# A nanobody interface on invasion associated locus B

The target was invasion associated locus B, a protein from bacteria of the order Rhodobacterales. The site combined strands bearing aromatic and aliphatic side chains with neighbouring loops, one of them rich in acidic residues.

Target sequence: MGLKSRLLALCLCLAAPAVAQAQDALWPVYVQDNPTRCWIVSTPTDTVASRDGQDVSDNISRDEVLLFVSFWPEDGRVGEISYTGGYQFAVGSTVSLVVGSLAVEMFTEGPMSWAGSPEDDARIIAAMRDGSEVVVTATSTRGTEVADTFNPQGFALAMDDAQVRCAP

Starting nanobody: QVQLQESGGGLVQAGGSLRLSCAGSGRMSSVLSMAWFRQAPGKEREFVSSILMGSGNAVYRDSVKGRFTIARDNAANAVYLQMNSLKPEDTAVYYCAALLLPDLERYWGQGTQVTVSS

Modelled complex:
């Protein structure tokens, strides 16, 4: 006896192409021409701030907080890490970037910081490609210590895209 | 080289809602992020929320998380701030700002007043 079945129904069709994939876009790629420049950029997924041992995370004044990898192939700079905490760093201070087992001390000027060598840039990038979370810790001119956490999900794909678009 | 115009401010009772809008013009294709800041009388301007225009990722100051939502409309060159559960402490002039590539130059709107009465 034939079975019934044809059901079915189920429609799954979800063509769900998904996607928009907005969750996977934590590291958008930006490209400009003439001259050619690329950036990949993210914002923190968590922030903790303290002053004199007290949690002041809701009482800090800051602008946008960004972690970048920048590509300026016509200047020979491909894969340069920089970070802004959205506030002025304490004079004479450095920024601590920890990713996996790697710790890098970054130089500061005003609200911006840099790893200071291509070798450190490359080590940070490699650790982020491997999926390690980044924690960046710095101190403001007001003595507030701030730690920003960045999620590396999607970073490797964004790096691949930027390296192709901004190849030398 | 962008111009920003805020709207949607006003007077509202505590617990109420407002939706701020910021319309941009000019070199909007160079905008990396849009943000809302606010300044109460006698206080420093403070960050409220930002959104990356390329991805829609948003960041909020802790005191507004869960109450405020930033959204973008790239077709209209606009961002919005939906403000729910408003408190008297939210009373301020709210400014829209744009951060532009490549030099991270910031442009400001003129501000819109939000007043929350108890």
């Amino acid at each position: 006896m034939g079975l019934k079945s044809r059901l079915l129904a189920l429609c799954l069709c979800l063509a769900a192409p998904a996607v928009a994939q907005a969750q996977d876009a934590l590291w958008p790629v930006y490209v400009q021409d003439n001259p050619t420049r690329c950036w990949i950029v993210s914002t923190p997924t968590d922030t903790v701030a303290s002053r004199d041992g007290q949690d002041v995370s809701d009482n800090i004044s800051r602008d946008e907080v960004l972690l970048f990898v920048s590509f300026w192939p016509e200047d020979g700079r491909v894969g340069e890490i920089s970070y802004t905490g959205g506030y002025q760093f304490a004079v004479g201070s450095t920024v601590s970037l920890v990713v996996g087992s790697l710790a890098v001390e970054m130089f500061t000027e005003g609200p911006m910081s840099w790893a200071g060598s291509p070798e450190d840039d490359a080590r940070i990038i490699a650790a982020m490609r491997d999926g390690s979370e980044v924690v960046v810790t710095a101190t403001s001119t007001r003595g507030t210590e701030v730690a920003d956490t960045f999620n590396p999900q999607g970073f490797a794909l964004a790096m691949d895209d930027a390296q192709v678009r901004c190849a030398p | 080289q962008v111009q920003l115009q805020e709207s949607g401010g006003g007077l509202v009772q505590a617990g109420g809602s407002l939706r701020l809008s910021c319309a941009g013009s000019g070199r909007m294709s160079s905008v990396l992020s849009m943000a809302w800041f606010r300044q109460a009388p006698g206080k420093e301007r403070e960050f409220v929320s930002s959104i990356l225009m390329g991805s829609g990722n948003a960041v909020y100051r802790d005191s507004v998380k869960g109450r405020f939502t930033i959204a973008r409309d790239n077709a209209a060159n606009a961002v919005y701030l939906q403000m729910n559960s408003l408190k008297p402490e939210d009373t301020a002039v709210y400014y829209c700002a744009a951060l532009l590539l490549p030099d991270l130059e910031r442009y400001w709107g003129q501000g819109t007043q939000v007043t929350v009465s108890s």

All structures and binding outcomes described here came from computation, not measurement. Residues are numbered sequentially along each chain, without an antibody scheme. Each mutant carried replacements in the nanobody and was compared with the reference, the best design up to that point.

## The CDR2 loop

The first mutant was L52E/N57E. In CDR2, L52 rested against target P28 and T43, while N57 grazed target A25, L26 and T43. The pair was predicted to diminish binding sharply, and no reliable complex emerged. Burying a carboxylate in place of leucine was probably costly, although the two replacements were not separated.

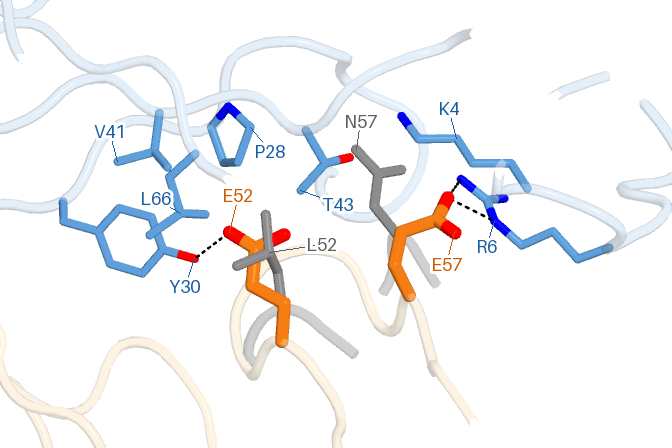
L52E/N57E near target P28, Y30, V41 and T43, with old side chains gray, new ones orange and target residues blue. The close-ups each come from a single predicted structure, whose polar contacts are dashed; the text goes by what most predictions agree on, which may be fewer bonds.

L52F/N57I gave the same two positions, beside target P28 and T43, nonpolar replacements. Predicted binding was greatly diminished, and the nanobody could not be placed with confidence. Hydrophobicity alone apparently did not suffice, so shape may have mattered too.

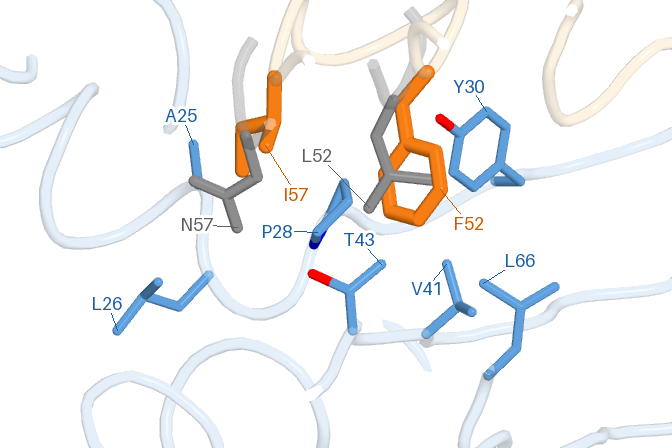
L52F/N57I near target A25, L26, P28 and T43.

N57P changed only the asparagine that skirted target A25, L26 and T43. It was predicted to boost binding strongly and became the reference. P57 lay against target L26, binder L52 reached target V41, and binder G56 formed a backbone hydrogen bond with target A25. Binder E44 lost its salt bridge to target R142, and binder S55 left target P28. Proline restricts the backbone and may have favored a loop shape that fitted this surface.

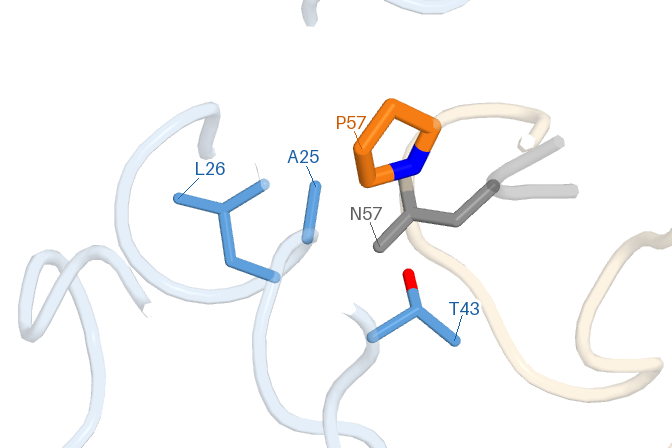
N57P beside target A25, L26 and T43.

L52W enlarged the leucine now seated against target P28, V41 and T43. This single replacement was predicted to diminish binding severely, leaving no dependable pose. The indole was probably too large for the space that leucine filled.

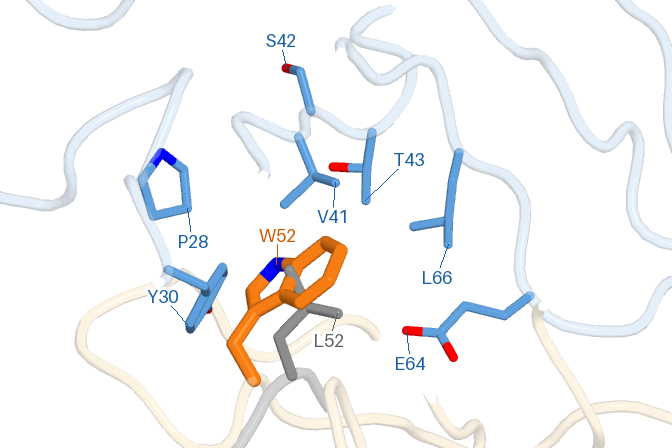
L52W among target P28, Y30, V41 and T43.

## The three CDRs across the site

In CDR1, V31M/S33M replaced a valine that brushed target Y30 and a serine hydrogen-bonded to target E64. Modelled binding diminished steeply. M31 remained peripheral, and M33 leaned on E64 without the hydrogen bond. Although the E44 salt bridge returned, binder L32 lost target F68 and binder L52 lost target V41. The longer side chains may have propped the nonpolar surfaces apart.

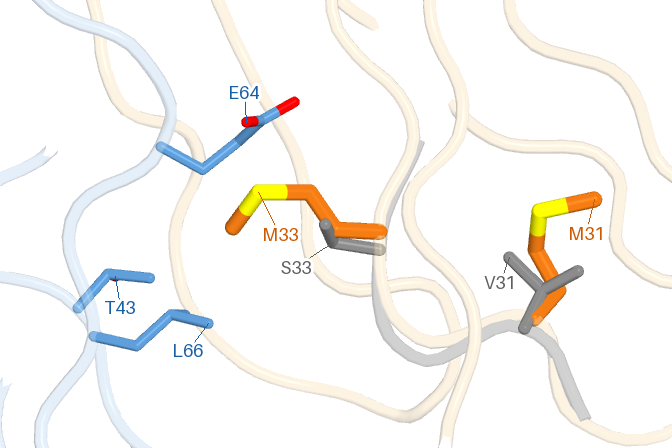
V31M/S33M with target T43, E64 and L66.

P57S exchanged the CDR2 proline lying against target L26 for serine. The mutant was predicted to diminish binding greatly. S57 made only glancing contacts and binder G56 lost its bond to target A25, while binder S55 returned to target P28. With the rest of this loop unchanged, proline seemed to hold the more favorable arrangement.

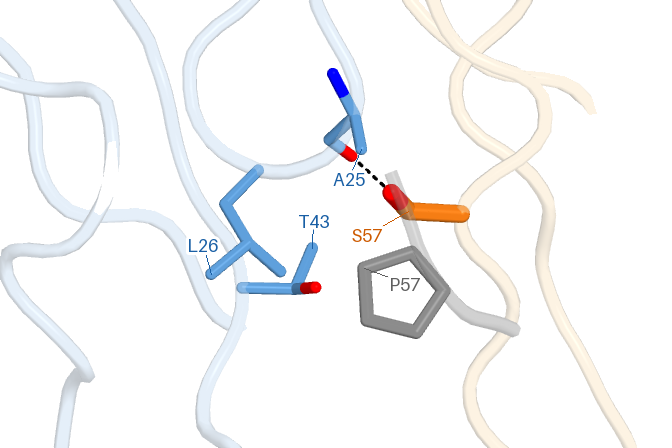
P57S beside target A25, L26 and T43.

L99G removed a CDR3 side chain that rested on target E64. Computed binding was heavily diminished, with no trustworthy complex to inspect. Glycine probably left a gap and also loosened the base of the loop.

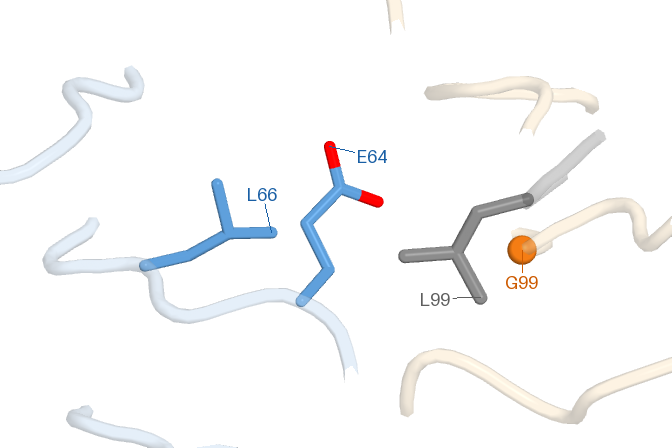
L99G near target E64 and L66.

L52Y/L104S altered two leucines, the first against target P28, V41 and T43, the second, in CDR3, against target F68 and M112. Together they were predicted to diminish binding sharply, and the pose became uncertain. Crowding by tyrosine, loss of nonpolar surface with serine, or both could have been responsible.

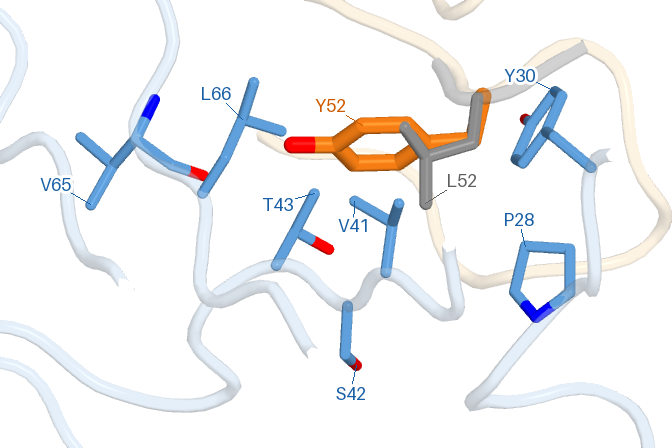
L52Y, laid onto the reference's pose, among target P28, Y30, V41 and T43.

L101Q/P102L changed neighbours in CDR3. L101 lay against target Y30 and W39, with a backbone hydrogen bond to target Q32, while P102 met target R37 and W39. Predicted binding diminished greatly, and no convincing complex remained. A polar amide probably suited the aromatic patch poorly, and removing proline may have relaxed the loop.

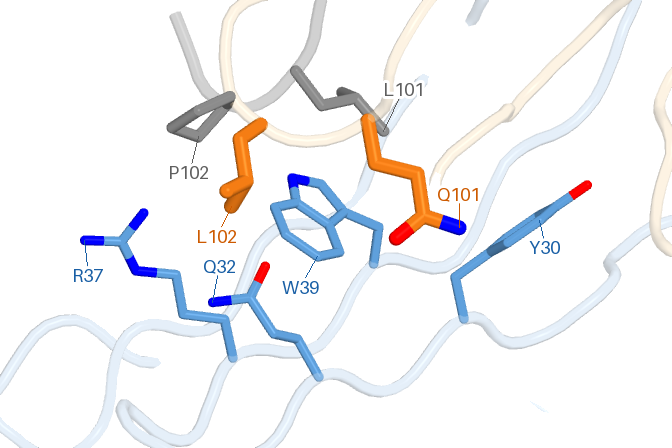
L101Q/P102L with target Y30, Q32, R37 and W39.

## CDR2 and the CDR3 proline

In S50W/S55A, the first serine only skimmed target E64, whereas the second touched target A25 and hydrogen-bonded to its backbone. The mutant was predicted to diminish binding by a wide margin. W50 spread over target T43, E64, V65 and L66, but A55 lacked the hydrogen bond, binder L52 lost target P28 and V41, and binder L32 also lost V41. The new contacts seemingly came at the expense of more valuable ones.

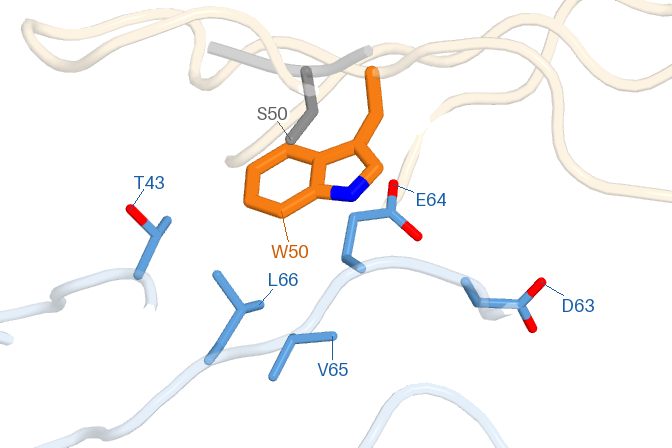
S50W with target T43, E64, V65 and L66.

S55G/P102V replaced that same serine at target A25, along with the proline against target R37 and W39. Expected binding was much diminished. G55 only brushed target A25 and P28, and V102 kept W39 but not R37, although the E44 salt bridge reappeared. Freeing two loops at once may have been costly.

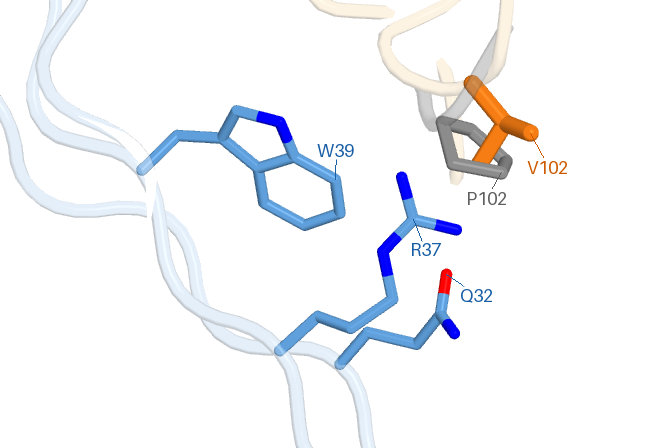
P102V near target Q32, R37 and W39.

S55G/P57S changed both the serine bonded to target A25 and the proline against target L26. This combination was predicted to boost binding and became the reference. G55 lightly touched target Q21, A22, A25 and P28, and S57 was similarly loose, so the contacts did not explain the gain. Yet only G55 distinguished this mutant from P57S alone. Glycine tolerates backbone angles unfavorable to other residues and perhaps let the loop fit without proline.

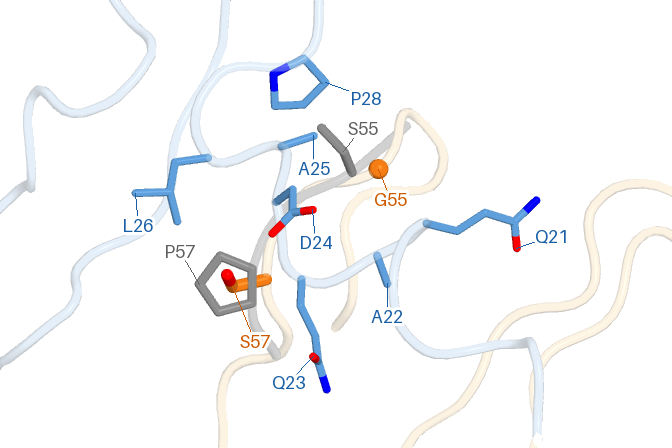
S55G/P57S beside target Q21, A22, A25, L26 and P28.

L52D/P102A replaced the leucine now nestled among target P28, V41, S42 and T43, and the proline on target W39. It was predicted to diminish binding severely and yielded no reliable pose. As with glutamate, a charge at position 52 probably suited its surroundings poorly, though the lost proline may have contributed.

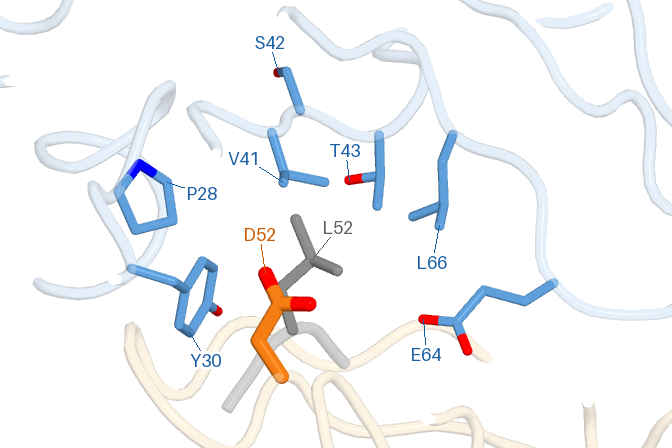
L52D among target P28, V41, S42 and T43.

## The acidic loop and the aromatic strands

M53W/R106K exchanged a CDR2 methionine grazing target Y30 and a CDR3 arginine salt-bridged to target D63 and E64. The pair boosted predicted binding and was carried forward as the reference. W53 remained marginal, K106 kept both salt bridges, and framework F37 gained contact with target E64. Hydrogen bonds from binder S33 to target E64, and from binder R61 and D62 to target D58, disappeared. Lysine preserved the charge match, but the contacts revealed neither the cause of the gain nor which replacement supplied it.

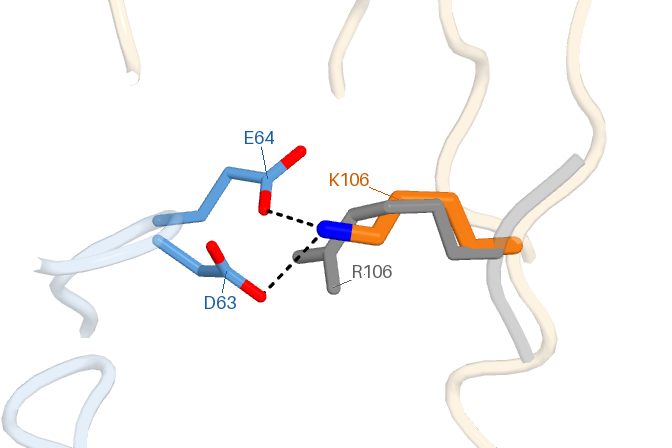
R106K beside target D63 and E64.

S33Y/G56Y put tyrosines where small residues had just brushed target E64 and D24, respectively. Modelled binding diminished greatly. Y33 met target E64 and L66, and Y56 lay on target A25 with a backbone hydrogen bond. However, binder F37 lost target E64 and binder L101 lost its bond to target Q32, suggesting that the added bulk shifted the nanobody.

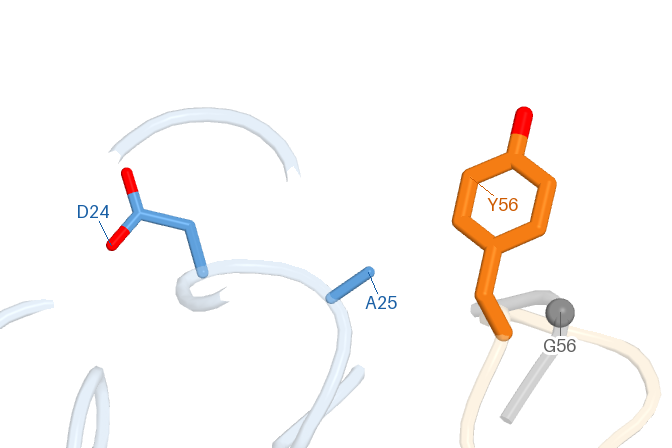
G56Y beside target D24 and A25.

V59I/L101F enlarged the CDR2 valine on target T43 and the leucine at target Y30, Q32 and W39. These replacements were predicted to diminish binding steeply. I59 met target P44 instead, F101 retained only W39, and binder L32 and L104 both lost target F68. The larger side chains probably disturbed an already close fit.

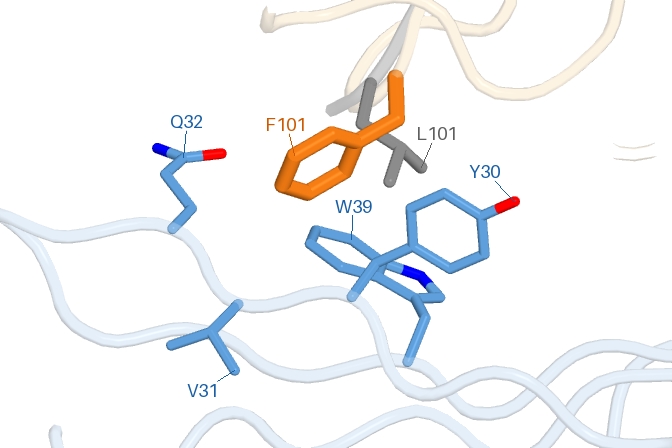
L101F near target Y30, Q32 and W39.

G56L/L101N changed the glycine skimming target D24 and, again, the leucine spanning target Y30 and W39. Computed binding was sharply diminished. L56 made a backbone hydrogen bond with target A25 and binder L104 reached target T84, but N101 kept only W39. Asparagine, though close to leucine in size, was probably too polar to bridge the two rings.

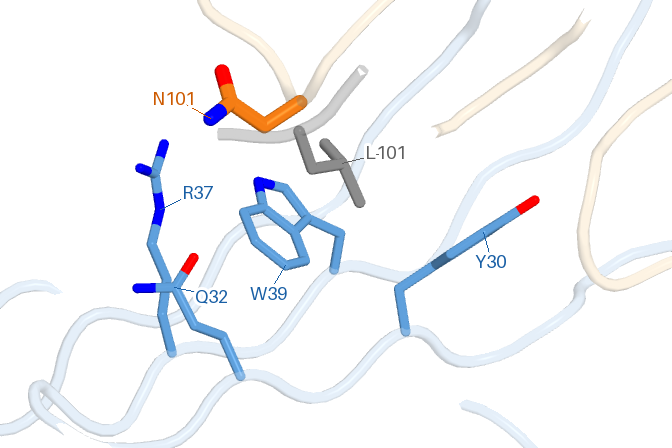
L101N near target Y30, Q32, R37 and W39.

L52I/P102L replaced the leucine among target P28, V41, S42 and T43, and the proline on target W39. The mutant was predicted to diminish binding greatly. I52 kept only P28 and T43, L102 met target Q32 instead of W39, and binder L101 lost its bond to Q32. Branching closer to the backbone may have limited isoleucine's reach, while losing proline may have reshaped CDR3.

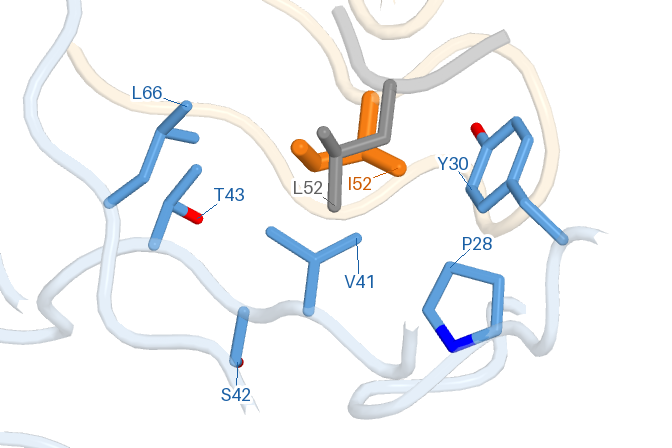
L52I among target P28, V41, S42 and T43.

## The whole interface

The best design was the reference established by M53W/R106K. It differed from the start by M53W/S55G/N57S/R106K, which together were predicted to boost binding greatly, and its complex was modelled with confidence.

Final nanobody: QVQLQESGGGLVQAGGSLRLSCAGSGRMSSVLSMAWFRQAPGKEREFVSSILWGGGSAVYRDSVKGRFTIARDNAANAVYLQMNSLKPEDTAVYYCAALLLPDLEKYWGQGTQVTVSS

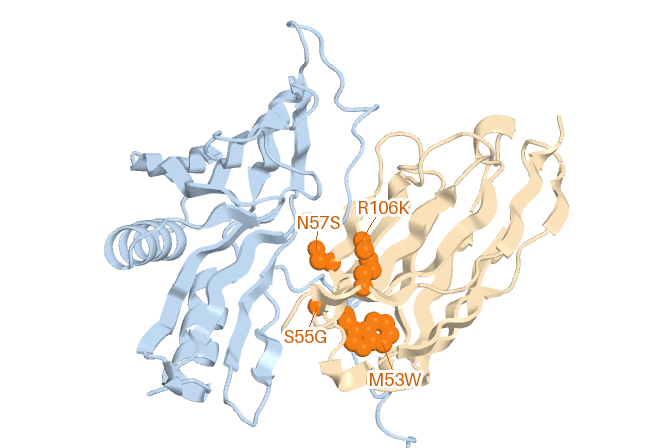
The final complex, with the target pale blue, the nanobody pale orange and side chains differing from the start as orange spheres.

The predictions favored leucines across the target's nonpolar surface: binder L32 on target Y30, V41 and F68, L52 on target P28 and V41 through T43, L101 on target Y30 and W39, and L104 on target F68. Binder P102 added contact with target W39, and binder V59 with target T43. Around target D63 and E64, they favored packing from binder F37 and L99, with a positive charge retained at 106. In CDR2, glycine at 55 worked with serine at 57, whereas serine at 55 fared best with proline there.

The predictions disfavored acidic or aromatic residues at binder position 52, glycine at 99, added bulk at 33, 50 or 56, and every replacement tried at 101 or 102. Most of those changes came in pairs, so their individual costs remained uncertain.